User: The target is a bacterial HicB family antitoxin from a type II toxin-antitoxin system.

Target sequence: MTTKSRPKSLRLTAEVWKEGSMYTAYCRELDLASCGRTIEEAWNNLREVFQIFLKETSQKGTLKELLAEAGLMDQGDRIGRPEHFIGHLELPLPS

Starting minibinder: SSEEIEELRKALIYLQAKFGLSSRFGLSDEDVEEFLEEIKEALSEEEFKEFMDEYEEFINKYGVSSPFLKILVGIKLLLEIIREKEEEEQ

This is the structural model for those sequences.
Amino acid sequence: MTTKSRPKSLRLTAEVWKEGSMYTAYCRELDLASCGRTIEEAWNNLREVFQIFLKETSQKGTLKELLAEAGLMDQGDRIGRPEHFIGHLELPLPS
Amino acid sequence: SSEEIEELRKALIYLQAKFGLSSRFGLSDEDVEEFLEEIKEALSEEEFKEFMDEYEEFINKYGVSSPFLKILVGIKLLLEIIREKEEEEQ
């Protein structure tokens, strides 16, 4: 249990897929991406890109505006897409 | 230097925004060339030569053909340069 108030957090979606011989990691909310030779490398590279994005846009004073333009809203303890549900649809291919 | 590292961070975020990866199927070879010219402007001549050597080697070794993935490889390599410089500053 922490003795400090919880900071607000930012919730984003990250997708990783194989594209050729590389893995692509992508955050659609902010249009940020990276790649790697493994899923873990691609994921960690994306996290680092995101950390740089937060630092640079906060220093420029543009972070809040950019998050709002991406549809990321204050949801209480976090900033994120309101009512955001993720799933997979499986559909038969036509004959 | 710290100032040099910050400029590279700005360049990385600028390039991510300029070459809108959400439109990956609309990216062209011309976009890749423009992207590489922006990298060239962000690095010293020696750094860009090293970048291009690694970039071309990576592209060839892993059979990277789409403009989208070519740009991602370039972004990955720029991130690695930033990471290395950050480690040197410690």

Advisor: All the structures and binding outcomes discussed here are computed predictions, not measurements.

User: What happens if the binder changes Gln16 to Thr and Phe68 to Leu?

Advisor: Gln16, in helix 1, rests on target Leu32 and hydrogen-bonds to the Ala33 backbone, while Phe68, in helix 4, meets target Trp17 and Thr24. The variant is expected to be a weaker binder. Thr16 keeps Leu32 but loses the hydrogen bond, and Leu68 finds no lasting contact. Either loss could be responsible. The starting design remains the template, the best so far on which each step builds.

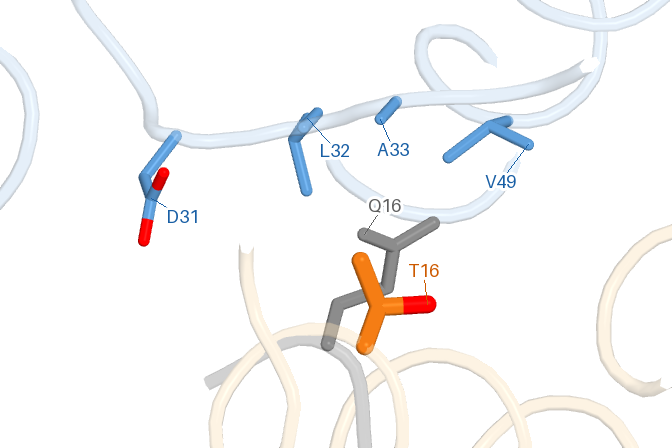
Gln16 to Thr near target Leu32 and Ala33, with the old side chain gray, the new one orange and target residues blue. Only one of the repeated predictions is pictured each time, with dashes for its possible hydrogen bonds; the text counts only contacts that most of the models share.

User: What about Gln16 to Leu, Arg24 to Val and Tyr62 to Leu?

Advisor: Gln16 has the contacts just described, loop residue Arg24 grazes target Trp17, and Tyr62, in helix 3, lies against target Ser21, Met22 and Arg37, with a backbone hydrogen bond to Ser21. Predicted binding is about the same, so the template stays. Leu16 retains only Leu32, Leu62 only Met22, and Val24 has no stable partner. The contacts don't explain why these losses are tolerated.

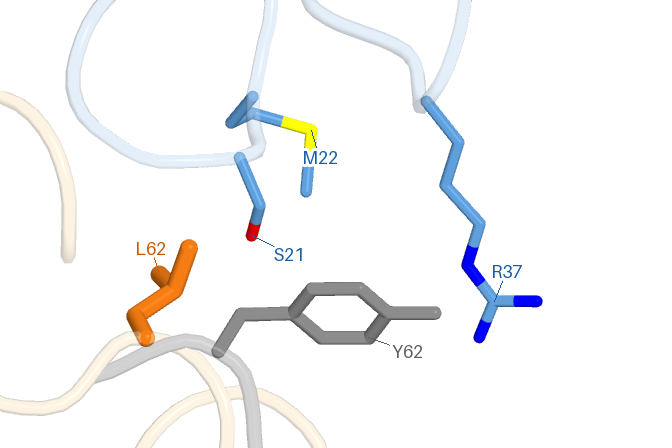
Tyr62 to Leu beside target Ser21, Met22 and Arg37.

User: And Ile13 to Ser with Lys76 to Phe?

Advisor: Ile13, in helix 1, sits against target Ile52, Phe53 and Glu56. Lys76, in helix 4, touches target Cys35 and forms a salt bridge with Glu41. This pair is expected to give a weaker binder and is dropped. Ser13 reaches only Glu56, while Phe76 touches target Cys35, Glu41 and Asn45. The cost may come from lost nonpolar packing, the missing charge pair, or both.

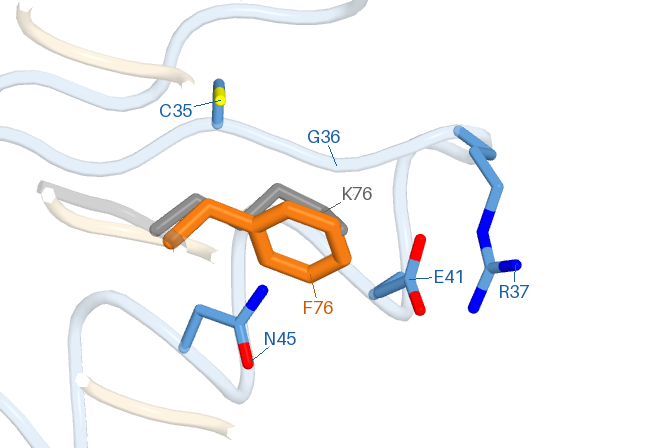
Lys76 to Phe near target Cys35, Glu41 and Asn45.

User: How does Ile13 to Val fare?

Advisor: This trims one carbon from the side chain facing target Ile52, Phe53 and Glu56. The result is expected to be a stronger binder and becomes the template. Val13 keeps all three partners, so the contacts offer no clear explanation. Perhaps a smaller nonpolar group fits more comfortably against this target helix.

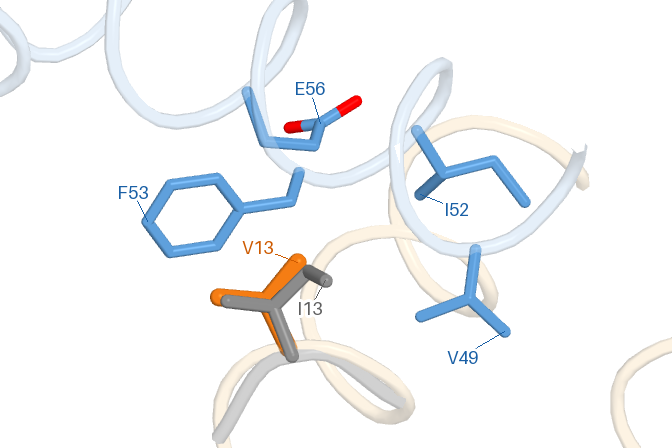
Ile13 to Val facing target Ile52, Phe53 and Glu56.

User: What does Ser22 to Lys do?

Advisor: Ser22, in helix 1, makes a backbone hydrogen bond to target Asp31. A weaker binder is expected, and serine stays. Lys22 preserves the bond and also leans on Asp31, so the contacts don't account for the decline. Placing opposite charges near each other does not guarantee a gain.

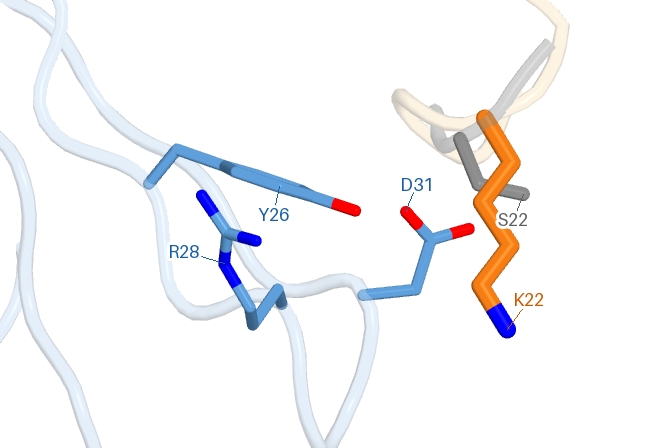
Ser22 to Lys near target Tyr26, Arg28 and Asp31.

User: What about Leu72 to Lys?

Advisor: Leu72, in helix 4, lies on Thr24, Ala33 and Cys35 in the target's strands. The mutant is expected to be a much weaker binder and is discarded. It cannot be placed reliably on the target. Probably this uncharged patch offers too little to compensate for stripping water from lysine's charge.

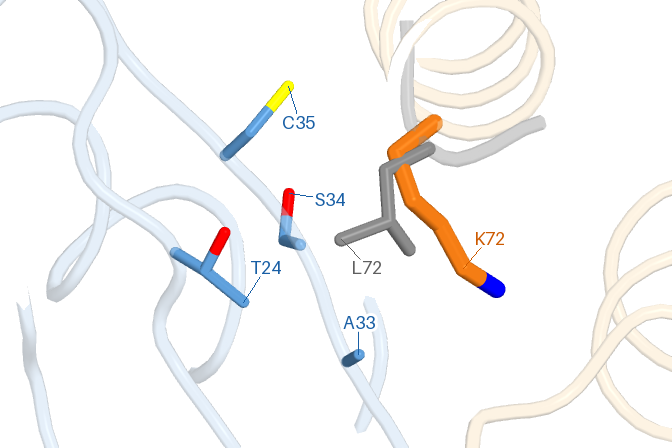
Leu72 to Lys with target Thr24, Ala33, Ser34 and Cys35.

User: Suppose a step combines Arg9 to Asn, Val64 to Phe and Arg83 to Met.

Advisor: Arg9, in helix 1, contacts target Ile52 and Glu56, close to Lys55. Loop residue Val64 brushes target Met22, and Arg83, in helix 4, forms a salt bridge with target Glu48. The combination is expected to be a far weaker binder, leaving the template unchanged. Its position on the target is uncertain. Removing the salt bridge may contribute, but no mutation can be singled out.

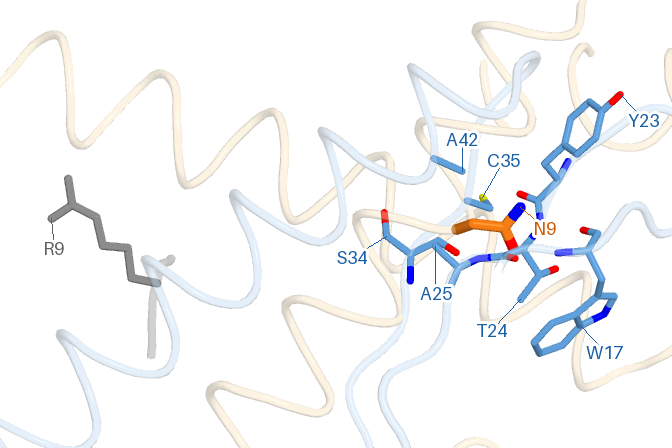
Arg9 to Asn, with the variant overlaid on the template's pose and target residues including Trp17, Thr24 and Cys35 drawn.

User: And Val13 to Phe with Leu79 to Phe?

Advisor: Val13 touches target Ile52, Phe53 and Glu56, while Leu79, in helix 4, touches target Asn45 and Glu48. The expectation is a much weaker binder, so neither is kept. No dependable arrangement of the complex emerges. One or both rings may be too bulky to fit against the target's helical surface.

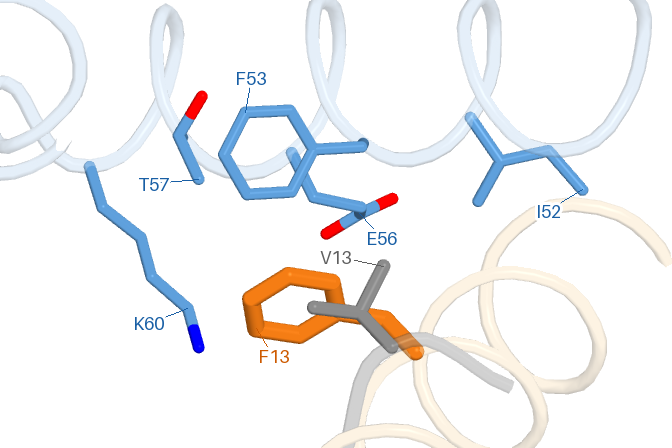
Val13 to Phe with target Ile52, Phe53, Glu56 and Lys60.

User: What comes of Leu12 to Ala?

Advisor: Leu12, in helix 1, nestles against target Val49 and Ile52. With alanine, the design is expected to be a far weaker binder, and leucine stays. Ala12 makes no lasting contact, and other contacts disappear, including binder Leu69 with target Glu19 and binder Leu79 with target Asn45. Leucine's nonpolar bulk therefore seems to help seat helix 4 as well as its own helix.

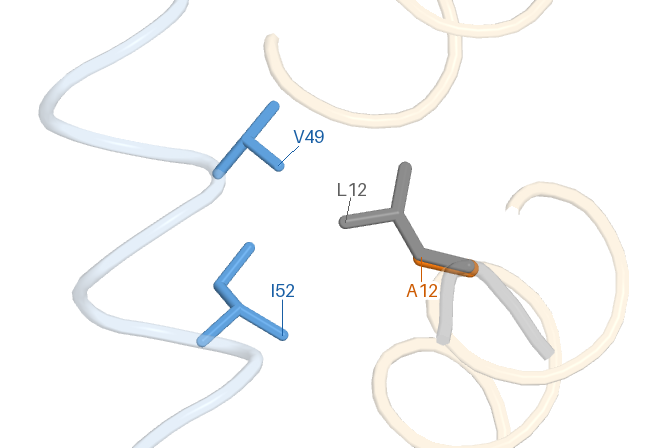
Leu12 to Ala opposite target Val49 and Ile52.

User: How about Phe68 to Thr and Glu80 to His?

Advisor: Both are in helix 4, where Phe68 touches target Thr24 and Glu80 sits near the similarly charged target Glu41. This variant is expected to be a weaker binder and is set aside. Neither new residue holds a contact, and target Glu19 loses its salt bridge with binder Arg24 and its packing with binder Leu69. Losing the ring may outweigh any relief of repulsion, though neither effect is isolated.

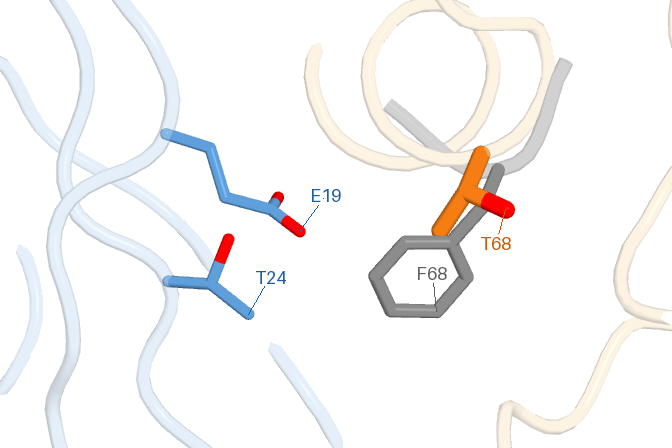
Phe68 to Thr near target Glu19 and Thr24.

User: What happens with Lys10 to Glu and Gly20 to Ile?

Advisor: These helix 1 residues only skim the target, Lys10 at Glu56 and Gly20 at Asp31. Together the mutations are expected to make a stronger binder, which becomes the template. Ile20 reaches target Tyr26, and Glu10 lies against target Lys60, though near the negative Glu56. Binder Leu72 gains target Ser34, while binder Leu21 and Ser22 lose their backbone hydrogen bonds to Asp31. New nonpolar packing on the tyrosine could explain the gain, as could an acid near Lys60.

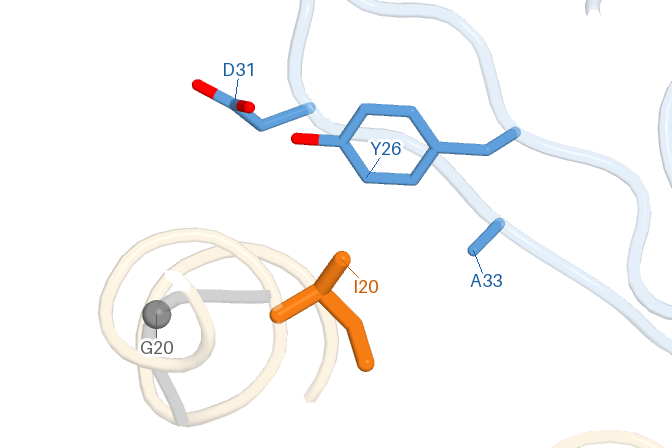
Gly20 to Ile beside target Tyr26, Asp31 and Ala33.

User: And Ser65 to Glu?

Advisor: Ser65 sits in a binder loop with no persistent target contact. The mutant is expected to be a much weaker binder and is not kept. Glu65 has no partner on the target either, so contacts don't explain this. Serine might support the loop shape that positions helix 4.

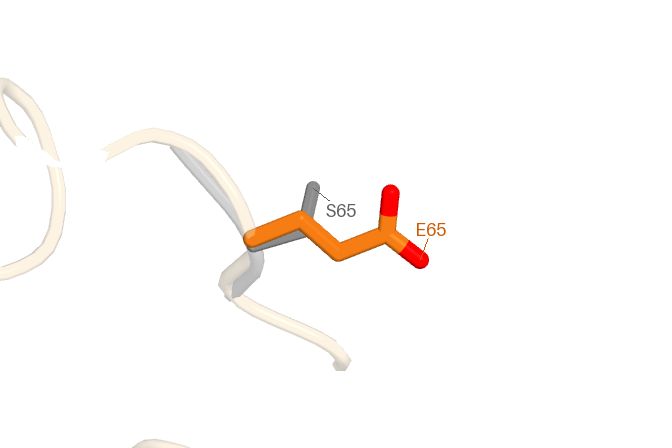
Ser65 to Glu, with no target residue near enough to draw.

User: What does Leu72 to Ala do?

Advisor: Leu72 now covers target Thr24, Ala33, Ser34 and Cys35. A far weaker binder is expected, so the template stands. Ala72 reaches only Cys35, and among other shifts, binder Leu12 and Gln16 lose target Val49. Taken with the lysine result, this suggests the position needs both bulk and nonpolar character.

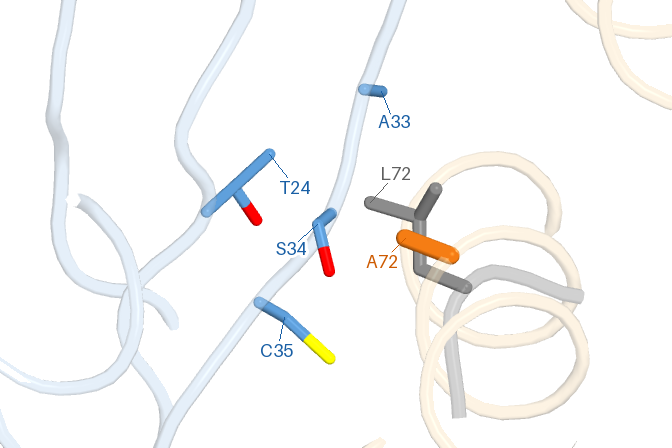
Leu72 to Ala over target Thr24, Ala33, Ser34 and Cys35.

User: What about Arg9 to Lys, Leu21 to Ala and Tyr62 to Glu?

Advisor: Arg9 touches target Ile52 and Glu56 near the positive Lys55, and Leu21, in helix 1, touches target Asp31. Tyr62 meets target Met22 and Arg37 and has its backbone bond to Ser21. This design is expected to be a stronger binder and is the new template. All three replacements keep that packing, Glu62 adds a second hydrogen bond to Ser21, and Lys9 avoids the close approach to Lys55. The extra bond and reduced repulsion may both help, but their contributions can't be separated.

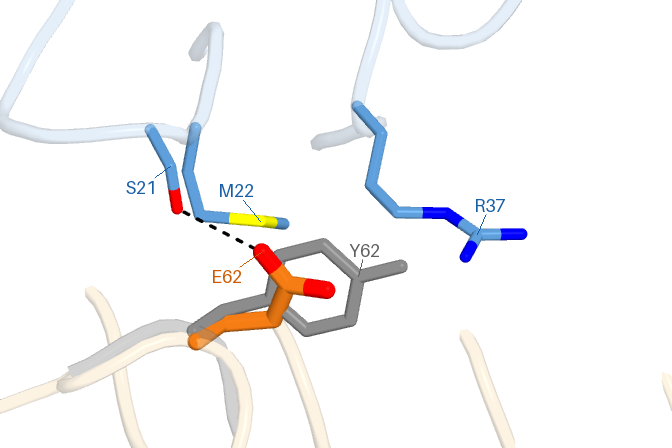
Tyr62 to Glu beside target Ser21, Met22 and Arg37.

User: How do Glu6 to Tyr, Lys9 to Val and Leu79 to Lys fare?

Advisor: Glu6, in helix 1, is near target Glu56, Lys9 touches target Ile52 and Glu56, and Leu79 rests on target Asn45 and Glu48. The variant is expected to be a much weaker binder and is dropped. Its placement is too uncertain to assign contacts. Burying a charge at position 79 or shortening residue 9 could be to blame.

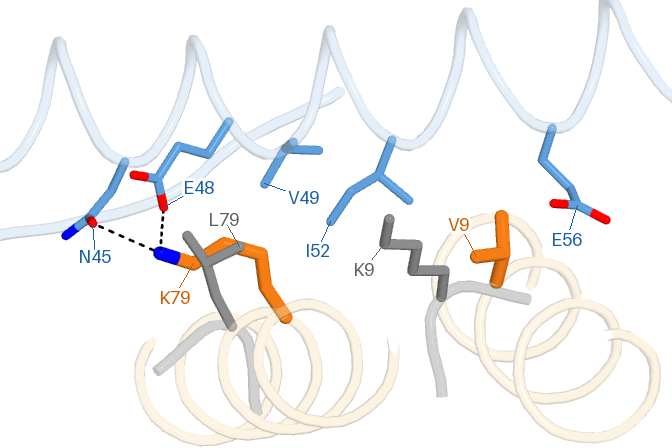
Leu79 to Lys and Lys9 to Val with target Asn45, Glu48, Ile52 and Glu56.

User: And Asp53 to Glu with Leu72 to Ala?

Advisor: Asp53, in helix 3, has no regular target partner, while Leu72 still spans target Thr24 and Ala33 through Cys35. A weaker binder is expected, and the template holds. Binder Glu53 also lacks a partner, and Ala72 again keeps only Cys35. Gains elsewhere, including a salt bridge from binder Glu62 to target Arg37, apparently fail to replace the lost packing.

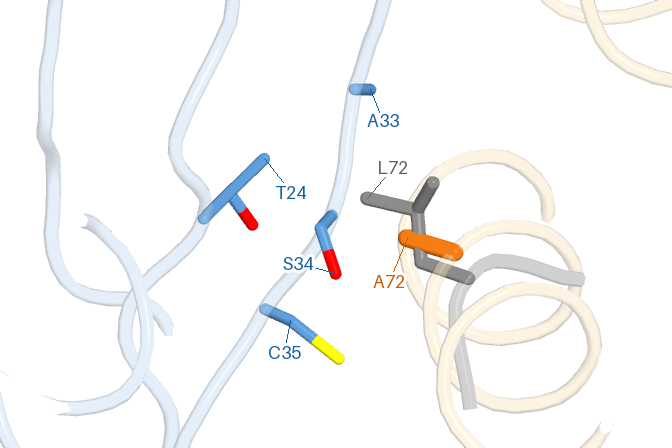
Leu72 to Ala near target Thr24, Ala33, Ser34 and Cys35.

User: Which design comes out best overall?

Advisor: The current template, carrying Arg9 to Lys, Lys10 to Glu, Ile13 to Val, Gly20 to Ile, Leu21 to Ala and Tyr62 to Glu. It is expected to be a much stronger binder than the start, and its interface is predicted with confidence.

Final sequence: SSEEIEELKEALVYLQAKFIASSRFGLSDEDVEEFLEEIKEALSEEEFKEFMDEYEEFINKEGVSSPFLKILVGIKLLLEIIREKEEEEQ

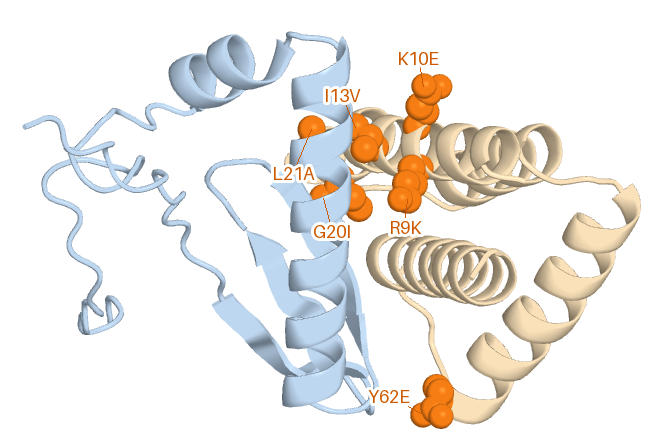
The whole final complex, with the target pale blue, the binder pale orange and side chains that differ from the start as orange spheres.

User: What does this target want from a binder?

Advisor: The predictions most clearly favor well-sized nonpolar side chains: binder Leu72 on the target's strands, Leu12 against target Val49, and a compact Val13 against target Ile52, Phe53 and Glu56. They also prefer serine to lysine at binder position 22, and to glutamate at 65.

Evidence from combined mutations is less direct. It favors Ile20 on target Tyr26, Glu62 hydrogen-bonded to target Ser21, Phe68 on target Thr24, and Leu79 against target Asn45 and Glu48. It also supports a long basic residue at binder position 9, and salt bridges from Lys76 and Arg83 to target Glu41 and Glu48.

The predictions argue against cutting binder Leu12 or Leu72 down to alanine or putting lysine at 72, and more tentatively against large rings at 13 and 79 or lysine at 79.